# Designing a minibinder against an acyl carrier protein

The target is an acyl carrier protein from Sphingomonadaceae.

Target sequence: MEQSRAAILETIQGIVESVLGVPGVAMTEDTTAQDVDGWDSLTHVQIIVAIEQHYNIRFSFSEVAQLENAGSLIDAVLRHTGG

Starting binder sequence: SLNESEEELVLMYAIVYVDKNGNQQVDVIPPEDVEELEGDEEVSKEEFKKYFGDSIKFIDKNGNELEVDMEDVISIRPMMMSPFDVKKYLKKLQ

Here is the predicted structure of the unmutated complex.
């Protein structure tokens, strides 16, 4: 069964909250790392790895470099899981 | 975290690993410790073994020399860092 964008966003939100140690991060598809306290270069890698572990996928360097917001991250997850 | 156009991002290698207490950690590997890496992608187990053998030594974010066994490495990969993060992190390594 393919994952919906809303379900993926909810999962990403939970991962971000867990990695950063903060509750109640309200994310939309337009949310960027700059919008979230504690989301920096190092925690970005932790979040990416946690997403990869959750879905059992691996993002390429190009995919990670092109991430702009939660929406593009959902797109990347769908490319690896939606088939 | 900074993908705005104000400052050019710097390519670094990050390592995600399990520490001696069983906790997952992330660090930046100084470029001089990974000069042998030629790929633009996550380091494979084959590449790791070829260039580092059974473990990698590096200076962690607290300034301590650390050795991590290959089996405890979750990922070594290139990442783009802001110049601010690079300066902040490298000061701790000096």
């Amino acid at each position: 069964m393919e994952q919906s964008r809303a379900a993926i966003l909810e999962t990403i939100q939970g991962i971000v909250e867990s990695v950063l140690g903060v509750p109640g991060v309200a994310m939309t598809e337009d949310t960027t790392a700059q919008d979230v306290d504690g989301w920096d270069s190092l925690t970005h890698v932790q979040i990416i790895v946690a997403i990869e572990q959750h879905y059992n996928i691996r993002f390429s360097f190009s995919e990670v470099a092109q991430l702009e917001n939660a929406g593009s991250l959902i797109d990347a997850v769908l490319r690896h899981t939606g088939g | 975290s900074l993908n705005e156009s104000e400052e050019e991002l710097v390519l670094m290698y990050a390592i995600v690993y399990v520490d001696k207490n069983g906790n997952q950690q992330v660090d930046v590997i100084p470029p001089e410790d990974v000069e042998e890496l030629e790929g633009d992608e996550e380091v494979s187990k084959e590449e790791f073994k070829k260039y580092f053998g059974d473990s990698i030594k590096f200076i962690d974010k607290n300034g301590n020399e650390l050795e991590v066994d290959m089996e405890d490495v979750i990922s070594i990969r290139p990442m783009m860092m802001s110049p601010f993060d690079v300066k902040k992190y490298l000061k701790k390594l000096q």

All structures and binding outcomes described here are computational predictions, and none comes from an experiment.

## The binder's strands and flanking loops

The first mutant changes the starting binder from A to E at position 14 and E to A at position 41. It is predicted to be a much weaker binder. Originally, binder A14 rests against target V45, while binder E41 contacts target S60 and F61 and hydrogen-bonds to the latter's backbone. The mutant cannot be placed reliably on the target. A carboxylate beside a valine is plausibly costly, but either mutation could be responsible. The starting design remains the current lead.

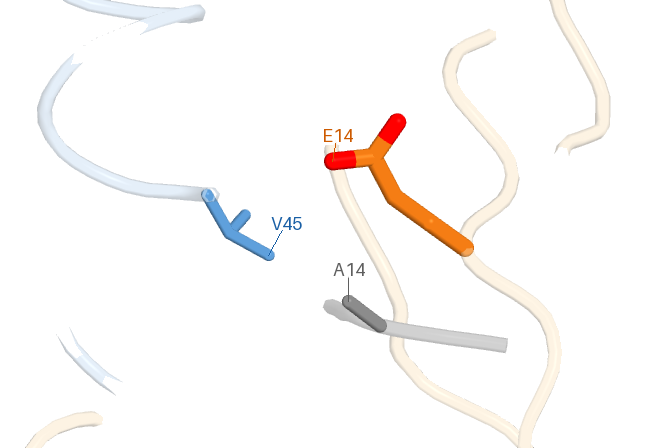
A to E at position 14 is shown near target V45, with the old side chain gray, the new one orange and the target blue. Here and below, any dashes link polar atoms that lie close in one sampled model; only those that persist from model to model count as bonds in the text.

Combining N to L at position 3, V to I at position 28 and Y to G at position 89 renders the binder far less potent in predicted binding. The pose shifts, binder L3 reaches target D40, S41 and H44, and binder I28 keeps the valine's contact with target L42. Glycine cannot replace the tyrosine ring against that leucine and may also destabilize the binder's second helix.

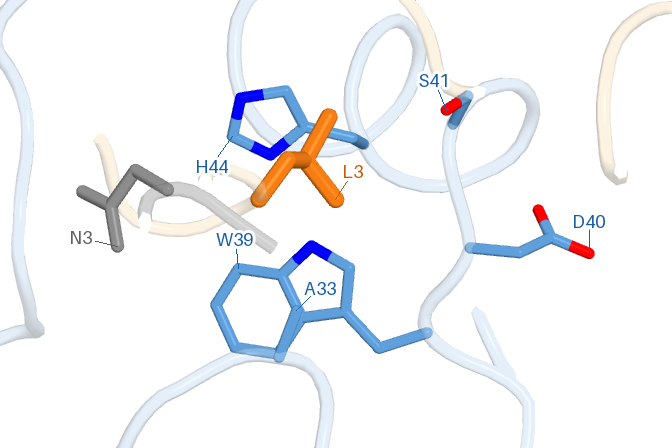
N to L at position 3 is shown with target A33, W39, D40, S41 and H44, the old binder superimposed on the new pose.

When E to V at position 41 and P to M at position 78 are introduced, the modelled complex is much weaker. Binder V41 still meets target F61 but loses the hydrogen bond and the contact with target S60. Binder M78 only grazes the ring on which proline rested, so a looser hold on target F61 is a likely cause.

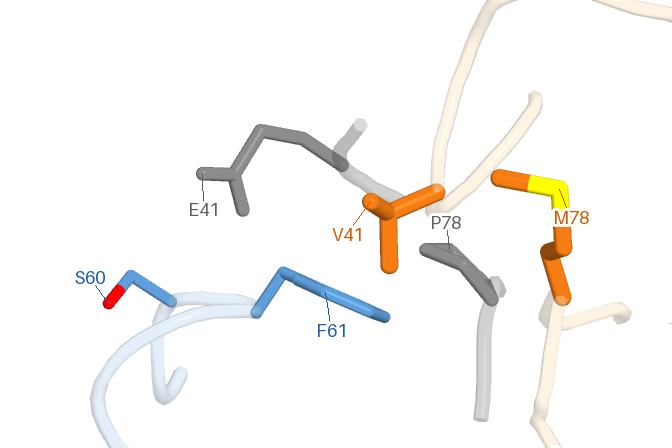
E to V at position 41 and P to M at position 78 are shown with target S60 and F61.

The mutant with V to T at position 16 and D to E at position 40 is predicted to bind far more weakly than the current lead. Binder T16 still touches target V49, perhaps setting a hydroxyl against a nonpolar surface. Binder position 40 loses its faint contact with target F61, and a new hydrogen bond from binder Q24 to target Q53 apparently does not compensate.

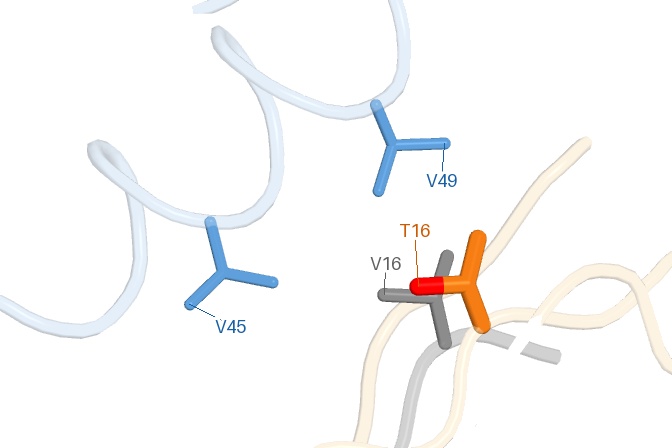
V to T at position 16 is shown with target V45 and V49.

Changing E to A at position 4, E to K at position 41 and D to R at position 85 sharply lowers predicted affinity. No reliable pose emerges. In the current lead, binder E4 has no stable contact, whereas binder E41 and D85 hydrogen-bond to target F61 and S41, respectively. Reversing both charges may disrupt these polar anchors.

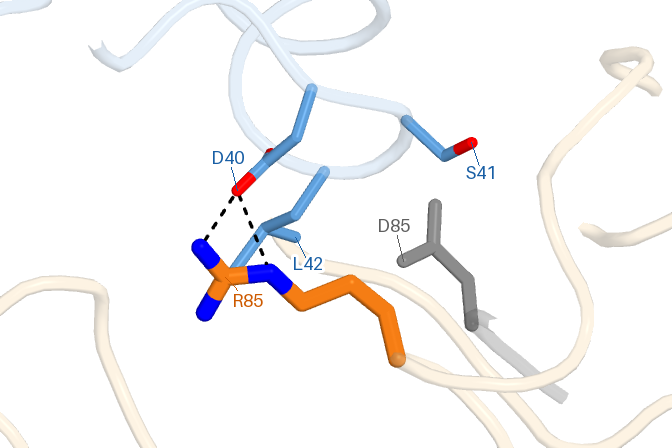
D to R at position 85 is shown with target D40, S41 and L42.

## Strand 5 and the surrounding contacts

With S to R at position 1, D to L at position 27 and M to K at position 79, the computed complex is much weaker. Neither R1 nor L27 of the binder holds a target contact. Binder K79, in strand 5, meets target S41 and V45 as methionine did, but its neighbours M80 and M81 lose target F61 and S41. A charge here may unsettle the strand's packing.

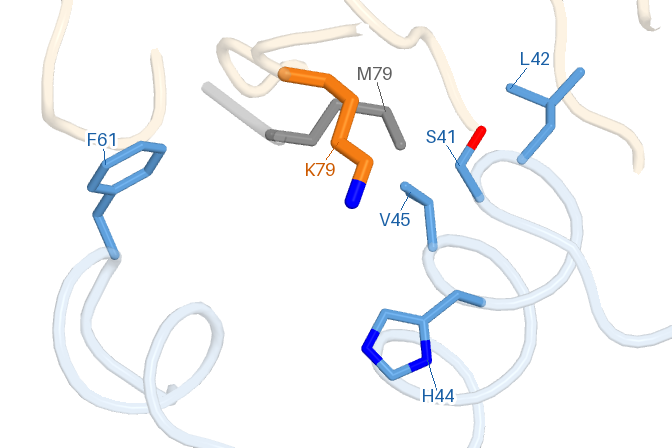
M to K at position 79 is shown with target S41, L42, H44, V45 and F61.

The mutant carrying S to L at position 1, E to Y at position 41 and Y to L at position 89 is expected to be a far weaker binder. Its position on the target is uncertain. Since binder S1 has no stable contact to lose, suspicion falls on replacing the glutamate beside target F61 or the tyrosine against target L42.

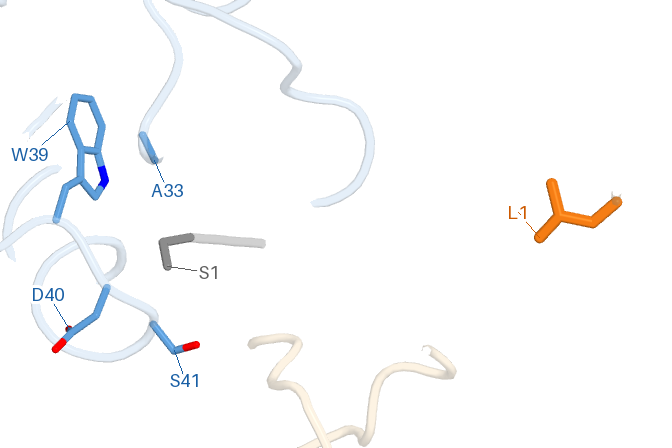
S to L at position 1 is shown with target A33, W39, D40 and S41, the mutant superimposed on the earlier pose.

Pairing E to S at position 4 with M to K at position 79 renders the binder less potent in predicted binding. Position 4 stays unengaged, binder K79 again lies against target S41 and V45, and binder E41 loses its hydrogen bond to target F61. Both lysine 79 mutants suggest that this patch prefers an uncharged side chain, although neither isolates the mutation.

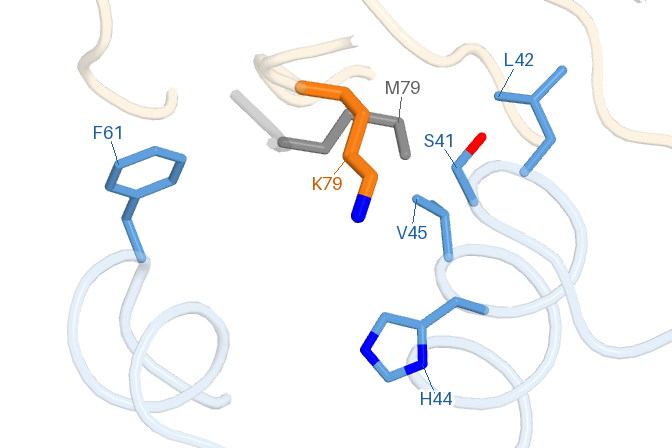
M to K at position 79 appears among target S41, L42, H44, V45 and F61.

When E to T at position 4 and M to G at position 80 are introduced, the predicted complex is weaker. Binder T4 finds no steady partner, and glycine only brushes target S41 and F61, where methionine packed against the phenylalanine. Binder E41 also loses its hydrogen bond. These losses seem to outweigh new contacts from binder L2 to target A33, L67 and E68.

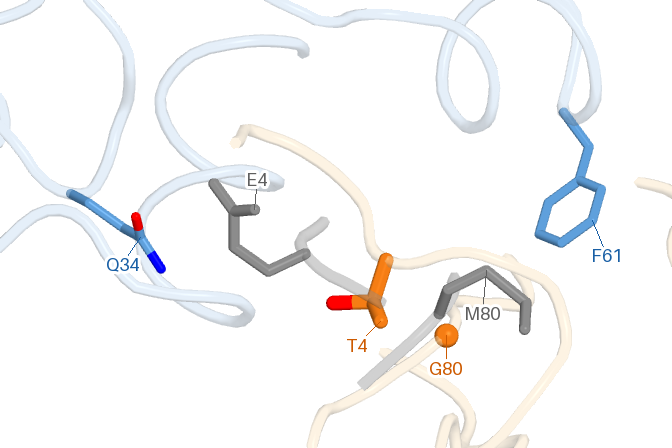
M to G at position 80 and E to T at position 4 are shown with target Q34 and F61.

The mutant with R to M at position 77 and M to R at position 79 is computed to bind much more weakly than the current lead. In a shifted pose, binder M77 contacts target V45, I48 and V64 but cannot form the arginine's salt bridge to target E52. Binder R79 lies against target H44 and V45. The swap probably removes a useful charge and installs an awkward one.

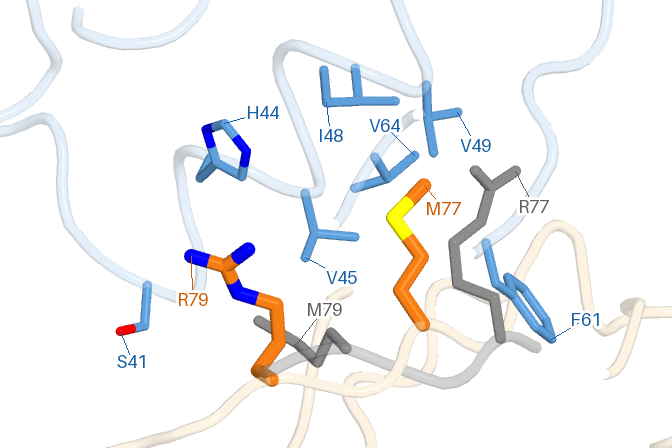
R to M at position 77 and M to R at position 79 are shown with target residues including H44, V45, I48 and V64.

## The N-terminal loop, strand 2 and helix 2

Changing L to F at position 2 and Q to M at position 24 renders the binder more potent in predicted binding. Binder Q24 only grazes target Q53, whereas M24 lies against target Q46 and A50 and hydrogen-bonds to Q46 through its own backbone. Neither residue at position 2 makes a stable contact, so the flexible, nonpolar methionine is the likelier contributor, though it is not tested alone. Both mutations are carried forward in the current lead.

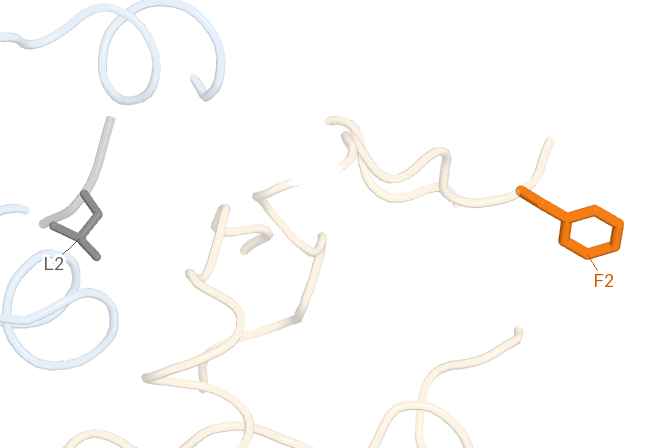
L to F at position 2 is shown with the old binder superimposed on the new pose and no target residue near enough to draw.

With L to V at position 11, M to Q at position 81 and K to N at position 88, the modelled complex is far weaker. In the current lead, binder L11 touches target F61, binder M81 touches target S41, and binder K88 forms a salt bridge with target D40. The mutant has no dependable pose, so the costs of altered packing and lost charge cannot be separated.

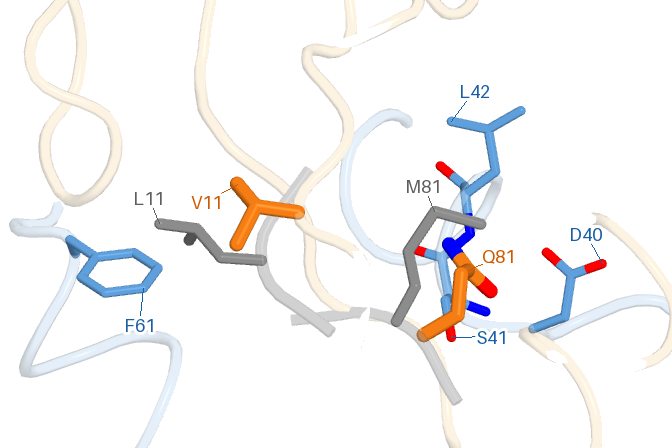
M to Q at position 81 and L to V at position 11 are shown with target D40, S41, L42 and F61, the mutant superimposed on the earlier pose.

The mutant with N to L at position 3, E to F at position 4 and D to E at position 27 is predicted to be a stronger binder than the current lead. The previously unengaged N-terminal loop now docks: binder L3 meets target D40, S41 and H44, and binder F4 meets target S41. Binder F2 gains contacts with target A70 and L73 and a main-chain hydrogen bond with target A33, while binder E27 has no steady partner.

The two new hydrophobic residues may help seat binder F2. Leucine at position 3 appeared earlier in a mutant predicted to be much weaker, so any benefit seems to depend on the accompanying residues. All three mutations join the current lead.

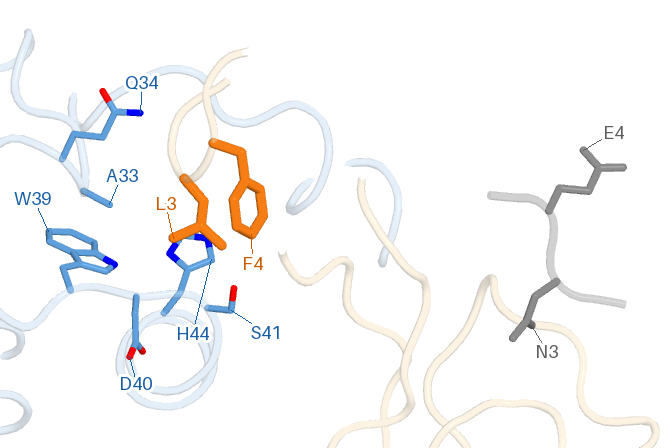
N to L at position 3 and E to F at position 4 are shown with target A33, Q34, W39, D40, S41 and H44, the old binder superimposed on the new pose.

Reverting F to L at position 2, L to N at position 3 and M to Q at position 24 greatly reduces predicted affinity. In the current lead, binder F2 nestles among target residues including A33, W39, H44, L67, A70 and L73. After reversion, neither position 2 nor position 3 holds the target. Binder Q24 keeps the backbone hydrogen bond to target Q46, which points to the released loop as the larger loss.

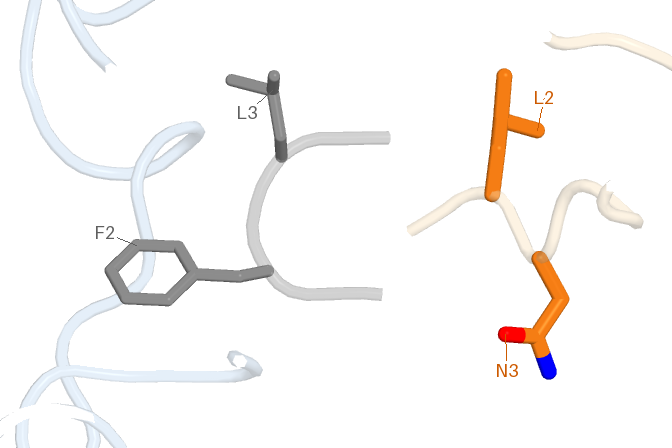
F to L at position 2 and L to N at position 3 are shown with the old binder superimposed on the new pose and no target residue near enough to draw.

## Position 24 and the polar contacts

When M to L at position 24, D to Y at position 40 and E to D at position 42 are introduced, the predicted complex is much weaker. Binder Y40 gains packing against target F61, and binder D42 forms a salt bridge with target R58. Binder L24, however, retains only target V49, losing A50 and the hydrogen bond to Q46. Branched leucine may fit this surface less well than methionine.

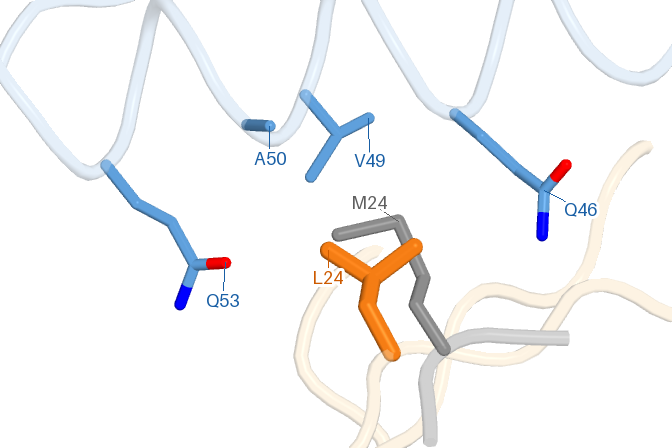
M to L at position 24 is shown with target Q46, V49, A50 and Q53.

The mutant with M to L at position 24 and S to P at position 82 is expected to bind far more weakly than the current lead. Binder L24 now touches only target Q53. Binder P82 contacts target S41 but, lacking an amide hydrogen, may be unable to support the serine's backbone hydrogen bond, which disappears. Either change could explain the decline.

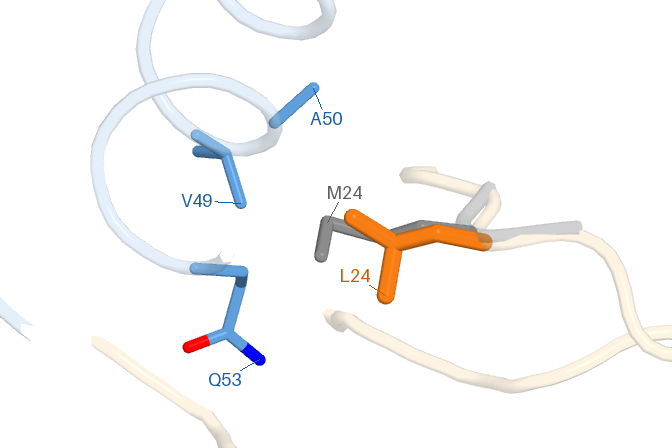
M to L at position 24 is shown with target V49, A50 and Q53, the old binder superimposed on the new pose.

Changing F to I at position 4, R to K at position 77 and Y to F at position 89 renders the binder much less potent in predicted binding. Binder K77 preserves the salt bridge to target E52. Binder F89 keeps target L42 but, without a hydroxyl, loses the hydrogen bond to target D40. Binder I4 leaves target S41, and binder F2 loses target A70, L73 and the hydrogen bond to A33. Even conservative substitutions can apparently loosen several anchors together.

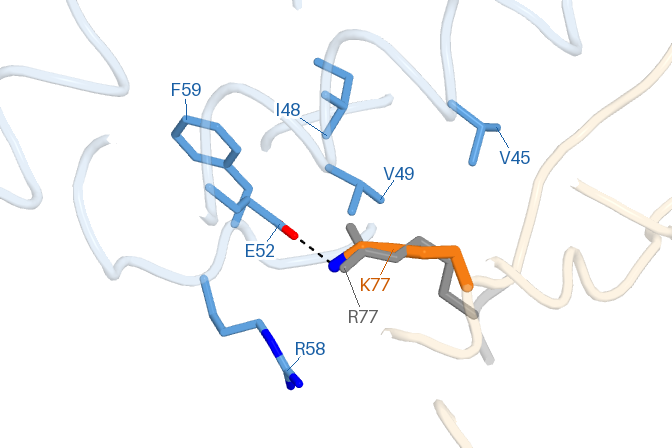
R to K at position 77 is shown with target V45, I48, V49, E52, R58 and F59.

## The interface as a whole

The best design carries L to F at position 2, N to L at position 3, E to F at position 4, Q to M at position 24 and D to E at position 27. It is predicted to bind far more strongly than the starting binder, with a confidently modelled interface.

Final sequence: SFLFSEEELVLMYAIVYVDKNGNMQVEVIPPEDVEELEGDEEVSKEEFKKYFGDSIKFIDKNGNELEVDMEDVISIRPMMMSPFDVKKYLKKLQ

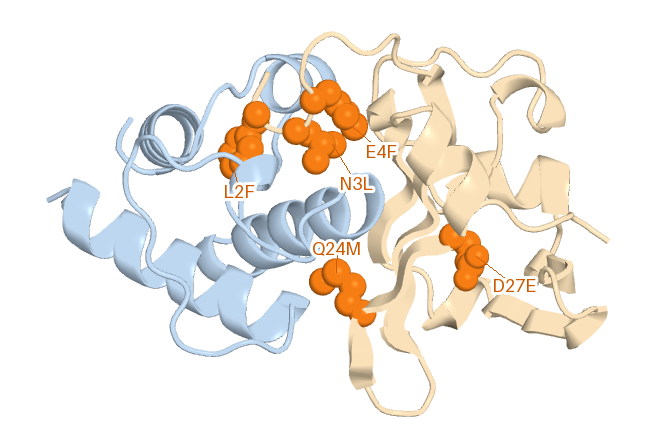
The final complex is shown with the target pale blue, the binder pale orange and the side chains that differ from the start as orange spheres.

Because every mutant combines mutations, preferences at single positions are inferences. The predictions favor a hydrophobic N-terminal loop, with an aromatic ring at binder position 2 among target W39, L67 and L73, supported by leucine at 3 and phenylalanine at 4. Along the target helix bearing L42, V45, V49 and A50, they favor nonpolar side chains: valines at binder positions 16 and 26 and methionines at 24 and 79. Binder L11, P78 and M80 supply similar packing around target F61.

The favored polar contacts are a positive charge at binder position 77 facing target E52, and a network from binder S82, D85, K88 and Y89 to target D40 and S41. The predictions argue against charges at binder positions 14 and 79, leucine at 24, proline at 82, glycine at 80 or 89, and removing the hydroxyl of binder Y89.